The antibody in this design covers a mostly helical patch of an ABM domain-containing protein from the Bacteroidota/Chlorobiota group. Aromatic and other nonpolar side chains lie there among polar ones, offering both surfaces to pack against and partners for hydrogen bonds.

Target: MSIEYIRFKIGEEHQFNFVQAIREACKIIAAYPECLNYEIIQCEEDTTLFVWRIAWTSTDAHLNGFRKDKIFEPFYQLMQPFISFIQEMNHYNKIV

Starting antibody Fv: VH: EVQLQQSGAELVKPGASVKLSCKASGYRIKDSPTYWVKQRPGQGPEWIGEIHALIDFAKFNEKFKSKATLTVDKSSSTAYIQLSSLTSEDSAVYYCSSNVSSDTPILGMAYWGQGTTLTVSS VL: DVVMTQTPKFLLVSAGDRVTITCKASQSVSTKLAWYQQKPGQSPKLLIYYASNRYTGVPDRFTGSGYGTDFTFTISAVQAEDLAVYFCQQSSSSTITFGGGTKLEIK

Predicted structure:
């Protein structure tokens, strides 16, 4: 199991459109068998910061499965305007 | 200052391949898609495709899918288009462009290279 | 593919005239429509994005409007330096497409 952790910095005036895009993108990944779960959370100390946490069966299932599947294109189209605001995007192993 | 500097004009034979470059400065090339556009004289532009280096993703106009290959070298901040099996129909000006923005999501091509003229001699 | 039908193809006007250019999409593109200026021998320049937002540094005489399938670009008082080809571009569909262009000349 691999945890994808995507941190965004989104100005307040863009957050409505960002959350709408995330909602639609979540429908796509929720239908993908190798996506185990997801959540999007907002930082309390700085409301411009968001974390999208996505659990994949493996890093390979994400990068060589989902990202190479035909369903990735509509996901990319939804998220493309916001990709440049990513602060961090990594895969993590659960330690505890 | 954001700039896109493209490689010089190319004169090539039919059937050959060519690789054109687009060097980005003033931003990190991974922070924005790089678009590629073909424009023949007296015609409107045609979108060839785009590549986003942060996520290693390229998408193409179906018309160009077997013609064009898009790559990015992040260490040199340079995007490339390779055009294969060249014909006279491939003679055009080729532009790279980007939608890089510091604080506003946009869906336009905000920055353009100067263009590279490709001539395929019959 | 979304076909962008741009009219007119050519305009010859006097300095100070109001110019109107239209683009019609074969299906709705919502507000995902941009306008560009391309002066002779130059690369295109972005003027308008999201149908109506002026890009940084674009003069107030350039305006865009529209939603869905019908879009309008206006130059309120044309200046000599506005000699260029103007074209629209949609980014709603998976394939980005451009209008055929409008050549603006000033007599």

All structures and binding effects described here, however believable, are computed rather than measured. Antibody residues carry H: for the heavy chain or L: for the light chain, and residues without a prefix belong to the target. Numbering runs sequentially along each chain. Each variant is made from and compared with the best design so far, called the reference.

## Variant 1: H:Ile55→Leu + H:Ile106→Leu

H:Ile55 in CDR-H2 rests against Arg67, Phe72 and Tyr76, while H:Ile106 in CDR-H3 has no lasting contact. The variant behaves as an improved binder in the predictions and becomes the reference.

H:Leu55 meets Phe72, Tyr76 and Ile83, H:Leu106 grazes Pro81, and H:Asp56 gains a salt bridge to Lys68. Leucine's shape may settle CDR-H2 better, though either replacement could be responsible.

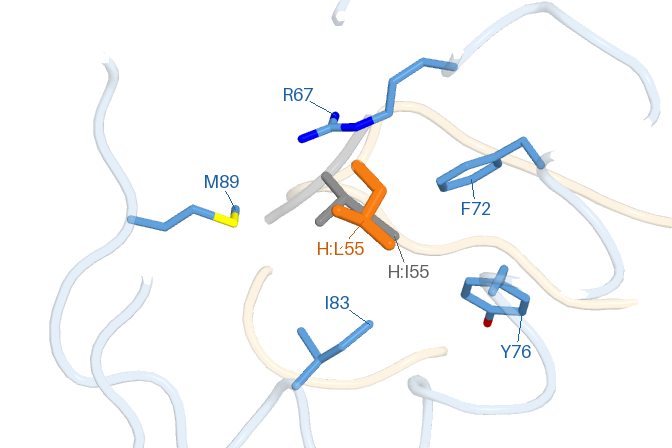
H:Ile55→Leu near Phe72, Tyr76 and Ile83, with the old side chain gray, the new one orange and target residues blue. The close-ups each come from a single predicted structure, whose polar contacts are dashed; the text follows the consensus of the predictions, so the two can differ.

## Variant 2: H:Val100→Phe

H:Val100 in CDR-H3 makes no consistent contact with the target. Its replacement is classed as enhancing predicted affinity and is carried forward.

H:Phe100 just reaches Ser84. So light a touch explains little, but the larger ring may fill space or steady the loop.

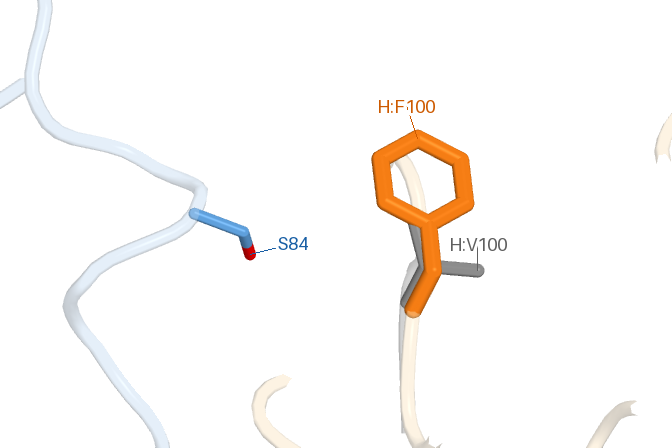
H:Val100→Phe beside Ser84.

## Variant 3: H:Asp31→Glu + H:Pro105→Phe

H:Asp31 in CDR-H1 lies against Ser84, and H:Pro105 in CDR-H3 nestles among His14, Pro81, Phe82 and Phe85. Against the reference, predicted binding is far weaker.

No reliable bound structure emerges. Phenylalanine may be too bulky for the proline's niche and would loosen its backbone restraint, although the longer glutamate could also interfere.

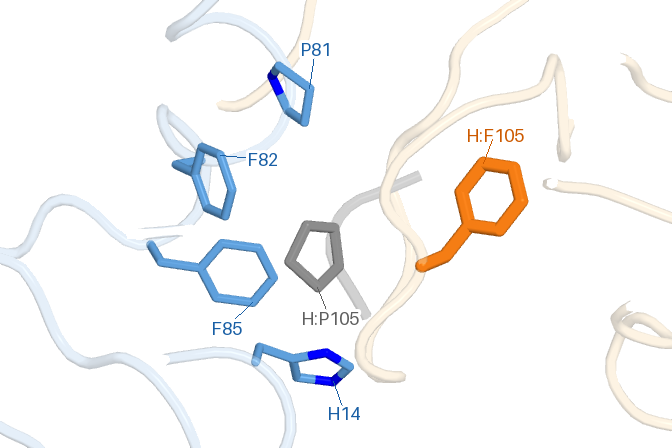
H:Pro105→Phe overlaid on the reference pose, with His14, Pro81, Phe82 and Phe85.

## Variant 4: H:Arg28→Lys + H:Leu54→Val

H:Arg28 in CDR-H1 has no regular target partner, while H:Leu54 in CDR-H2 leans on Met89. These replacements are expected to leave the antibody much less able to bind.

Its placement becomes uncertain, so contacts cannot explain the loss. The shorter valine might fail to reach Met89, but its effect is not isolated.

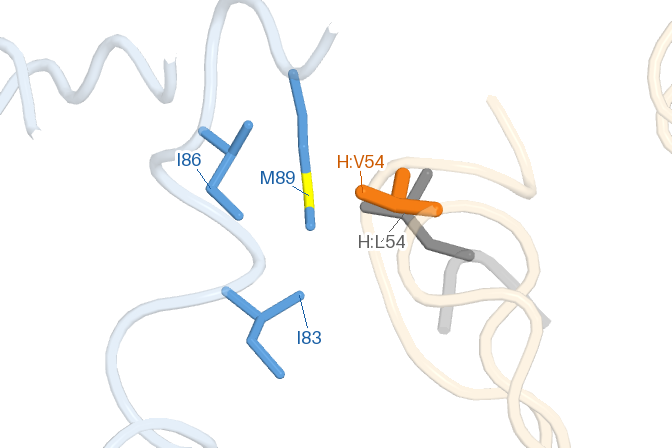
H:Leu54→Val near Ile83, Ile86 and Met89.

## Variant 5: H:Ser32→Asp

H:Ser32 in CDR-H1 only brushes Ser84. The variant is modelled as a compromised binder and is set aside.

H:Asp32 does form a hydrogen bond to Ser84. Drawing a charged group partly out of water may cost more than that bond returns.

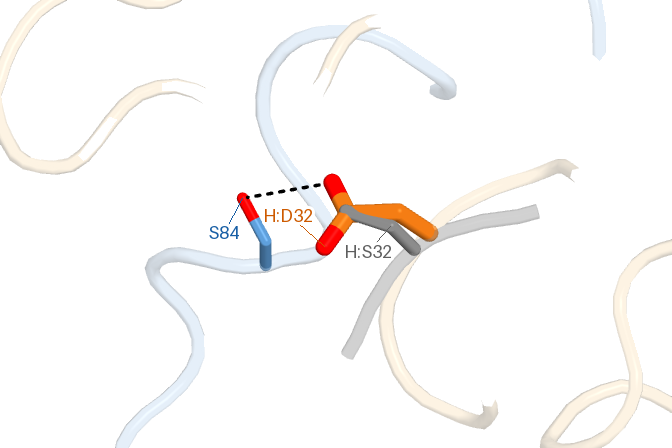
H:Ser32→Asp beside Ser84.

## Variant 6: H:Glu50→Leu + H:His52→Phe

Both CDR-H2 residues press against Tyr76, with H:Glu50 also hydrogen-bonding to it and H:His52 also touching Ile83. The prediction classes this pair as strongly affinity-reducing.

The complex has no dependable arrangement. Leucine's side chain cannot keep the hydrogen bond, and phenylalanine may crowd Tyr76, so either could do harm.

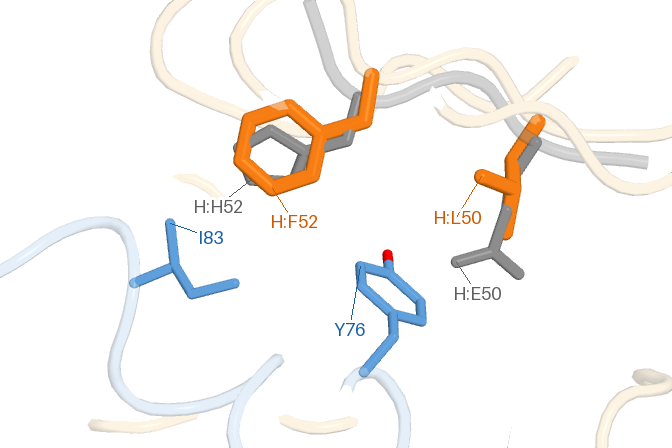
H:Glu50→Leu + H:His52→Phe with Tyr76 and Ile83.

## Variant 7: H:Leu55→Pro + H:Ser102→Asn

H:Leu55 contacts Phe72, Tyr76 and Ile83 and has a backbone hydrogen bond to Arg67. H:Ser102 in CDR-H3 skims Phe85. Compared with the reference, computed binding is much weaker.

No trustworthy pose is found. Proline restricts the backbone and lacks an amide hydrogen, so it may distort CDR-H2, though asparagine could share the blame.

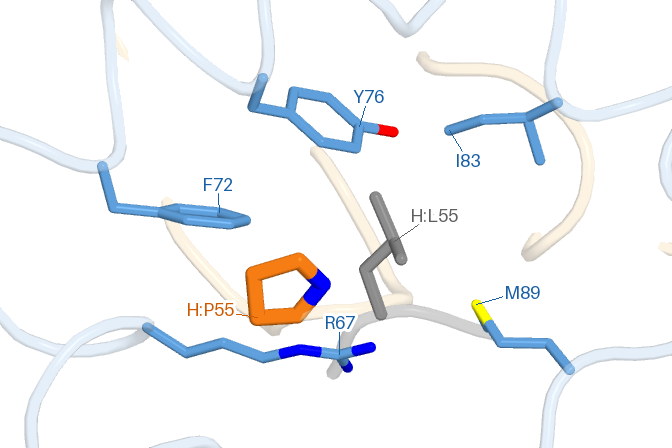
H:Leu55→Pro among Arg67, Phe72, Tyr76 and Ile83.

## Variant 8: H:Lys59→Tyr + H:Leu107→Ala

H:Lys59 in CDR-H2 lies along Glu73 and Tyr76, and H:Leu107 in CDR-H3 rests on Pro81. The variant is predicted to leave the antibody far less able to bind.

Its position on the target is unresolved. Plausible causes include losing a positive charge beside acidic Glu73, adding a bulky ring there, or shrinking the side chain over Pro81.

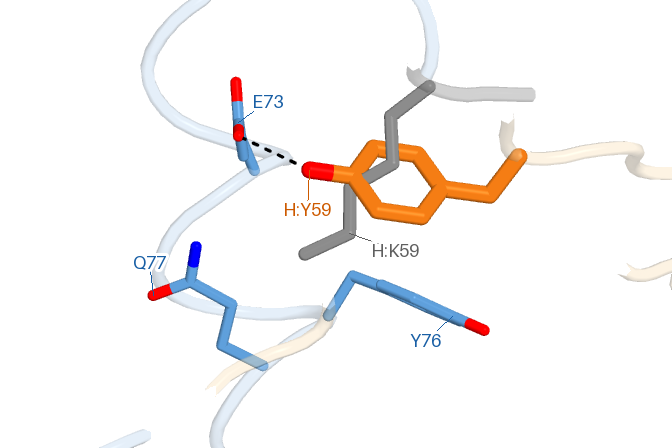
H:Lys59→Tyr near Glu73, Tyr76 and Gln77.

## Variant 9: H:Leu54→Arg + L:Ser91→Pro

H:Leu54 touches Met89, and L:Ser91 in CDR-L3 lightly meets Gln77. The variant behaves, in the predictions, about like the reference, which is retained.

H:Arg54 reaches both Ile86 and Met89, while L:Pro91 has no stable contact. Arginine's long hydrocarbon stem may stand in for leucine, or a gain and a loss may cancel.

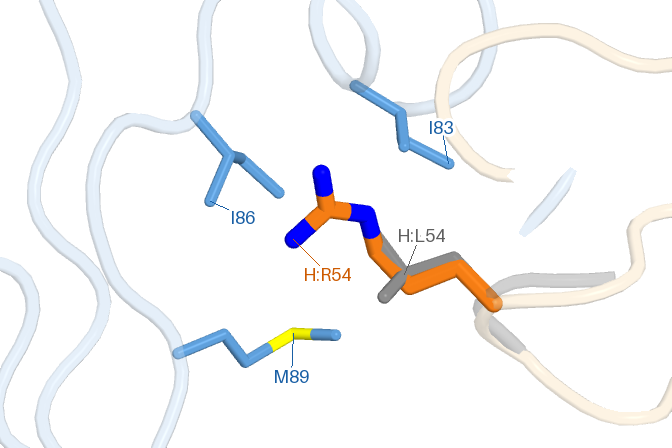
H:Leu54→Arg with Ile83, Ile86 and Met89.

## Variant 10: H:His52→Tyr + H:Ser102→Gly

H:His52 sits against Tyr76 and Ile83, and H:Ser102 grazes Phe85. Next to the reference, modelled binding is far weaker.

Both new residues keep those partners, and H:Leu55 gains Met89. However, H:Asp31 loses its packing against Ser84, and H:Asn99 loses its hydrogen bond to Gln80. The larger ring may displace neighboring loops, or glycine may make CDR-H3 too flexible.

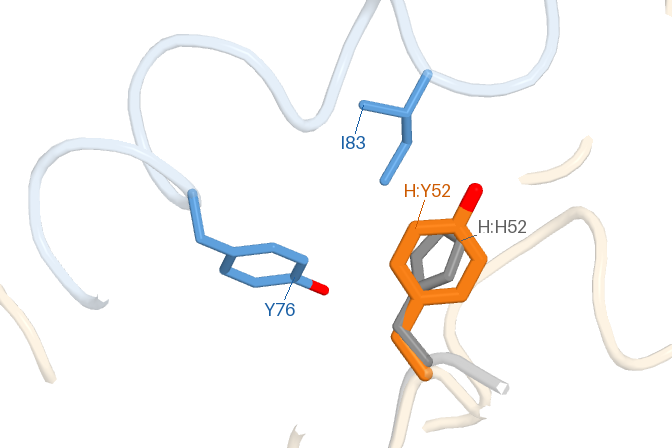
H:His52→Tyr beside Tyr76 and Ile83.

## Variant 11: H:His52→Ala

The histidine that contacts Tyr76 and Ile83 is now replaced alone. The change is classed as raising predicted affinity, giving a new reference.

H:Ala52 touches only Tyr76, but its neighbors gain. H:Pro33 reaches Ile83, H:Leu55 reaches Met89, and H:Asp31 trades packing against Ser84 for a backbone hydrogen bond to it. A small side chain here probably lets the surrounding loops sit closer.

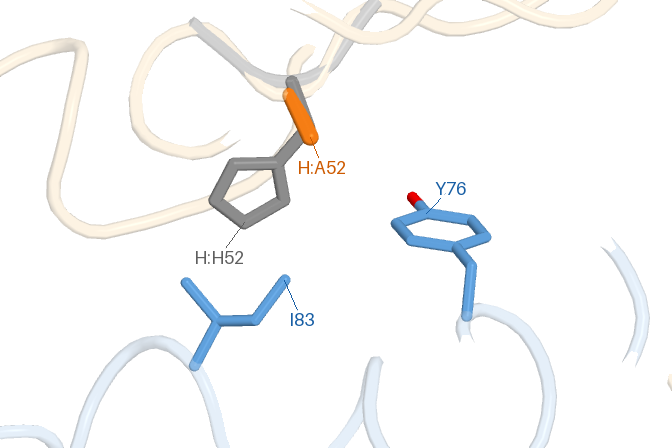
H:His52→Ala beside Tyr76 and Ile83.

## Variant 12: H:Leu55→Tyr + H:Leu107→Asp

H:Leu55 now lies against Arg67, Tyr76 and Met89, with a backbone hydrogen bond to Arg67, while H:Leu107 covers Pro81. Predicted binding is stronger than the reference's, and both replacements are kept.

H:Tyr55 spans Arg67, Phe72, Tyr76, Ile83 and Met89, and H:Leu54 gains Ile83. H:Asp107 has no persistent contact. The broad ring's fit to this largely nonpolar patch seems the likely benefit, but the two effects cannot be separated.

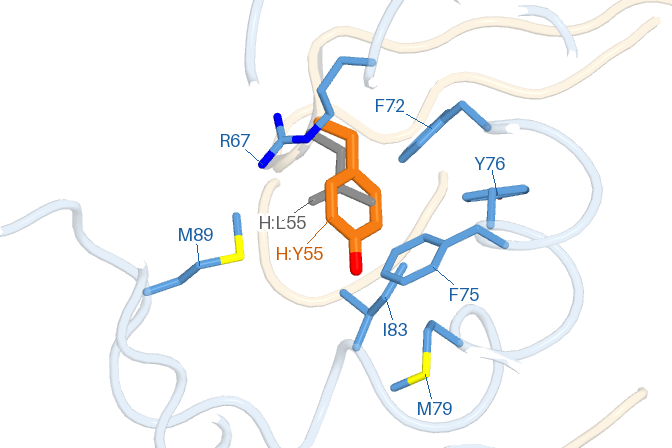
H:Leu55→Tyr among Arg67, Phe72, Tyr76, Ile83 and Met89.

## Variant 13: H:Ser101→Glu + H:Leu106→Val

In CDR-H3, H:Ser101 brushes Ser84 and Phe85, and H:Leu106 brushes Pro81. The variant comes out as a poorer binder in the predictions and is dropped.

Those light contacts survive, but H:Asp103 loses its backbone hydrogen bond to His14 and H:Pro105 comes away from Pro81. One or both replacements probably shift the loop between them.

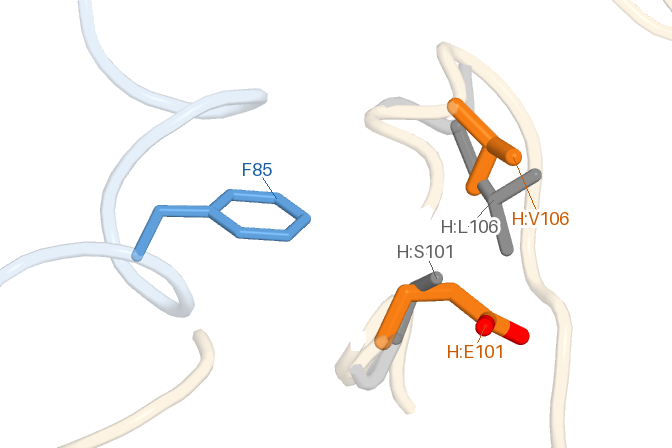
H:Ser101→Glu + H:Leu106→Val with Phe85.

## Variant 14: H:Ser101→Gly

H:Ser101, at the edge of Ser84 and Phe85, changes on its own. The computed verdict is a large reduction in affinity.

H:Gly101 holds no contact, H:Asp31 loses its backbone hydrogen bonds with Ser84, and H:Pro33 leaves Gln80. Serine may therefore maintain a CDR-H3 shape that also helps CDR-H1 engage.

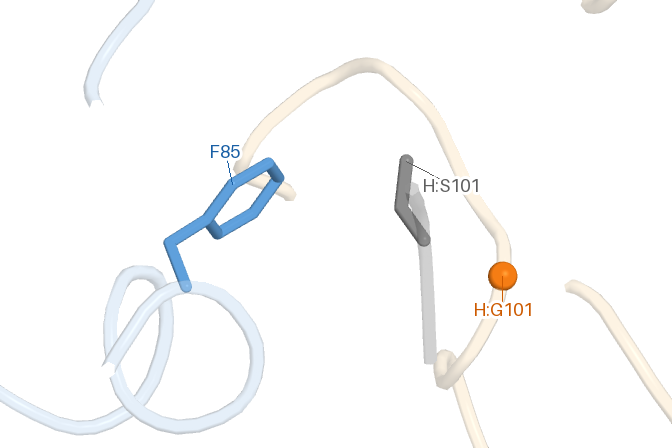
H:Ser101→Gly near Phe85.

## Variant 15: H:Ser102→Val

H:Ser102 makes only glancing contact with Phe85. The replacement is expected to leave the antibody about as able to bind, and the reference stands.

H:Val102 touches Phe85 just as lightly, while H:Pro33 loses contact with Tyr76. The extra nonpolar surface apparently finds little to cover.

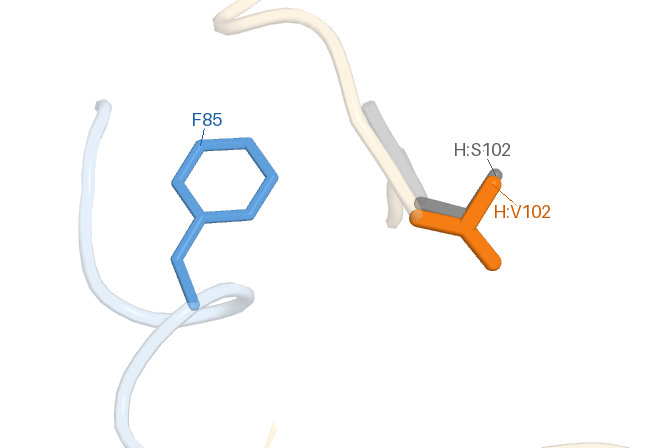
H:Ser102→Val near Phe85.

## What this target wants

The best design overall is variant 12, with a confidently modelled interface and far better predicted binding than the start. Its net changes are H:His52→Ala + H:Ile55→Tyr + H:Val100→Phe + H:Ile106→Leu + H:Leu107→Asp.

Final antibody Fv: VH: EVQLQQSGAELVKPGASVKLSCKASGYRIKDSPTYWVKQRPGQGPEWIGEIAALYDFAKFNEKFKSKATLTVDKSSSTAYIQLSSLTSEDSAVYYCSSNFSSDTPLDGMAYWGQGTTLTVSS VL: DVVMTQTPKFLLVSAGDRVTITCKASQSVSTKLAWYQQKPGQSPKLLIYYASNRYTGVPDRFTGSGYGTDFTFTISAVQAEDLAVYFCQQSSSSTITFGGGTKLEIK

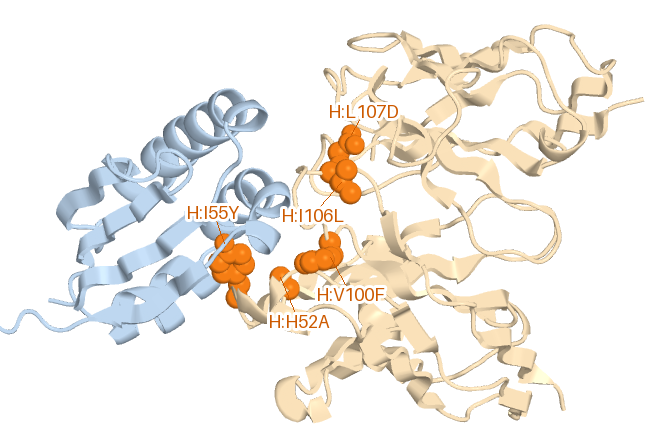
The final complex, with the target pale blue, the antibody pale orange and side chains that differ from the start as orange spheres.

The predictions favor an interface carried by the heavy chain, with CDR-H2 gathered around Tyr76. They prefer a small side chain at H:52, and the best design pairs it with a broad aromatic at H:55 and a side chain at H:54 long enough to reach Met89. H:Glu50 hydrogen-bonds to Tyr76, while H:Phe57 and H:Lys59 flank it and Glu73.

Further along, H:Pro33 lies across Tyr76, Gln80 and Ile83, and compact H:Pro105 fits among His14, Pro81, Phe82 and Phe85. Phenylalanine is favored over valine at H:100, beside Ser84. Hydrogen bonds tie H:Tyr35 and H:Asn99 to Gln80, H:Lys59 and L:Ser91 to Gln77, H:Asp31 to Ser84, and H:Asp103 to His14.

The predictions argue directly against aspartate at H:32 and glycine at H:101. Paired replacements also suggest, less certainly, avoiding larger rings at H:52, valine at H:54, proline at H:55, glutamate at H:101, and the loss of H:Glu50, H:Lys59 or H:Pro105. They seem to reward side chains that let neighboring loops sit well, even when those side chains touch little themselves.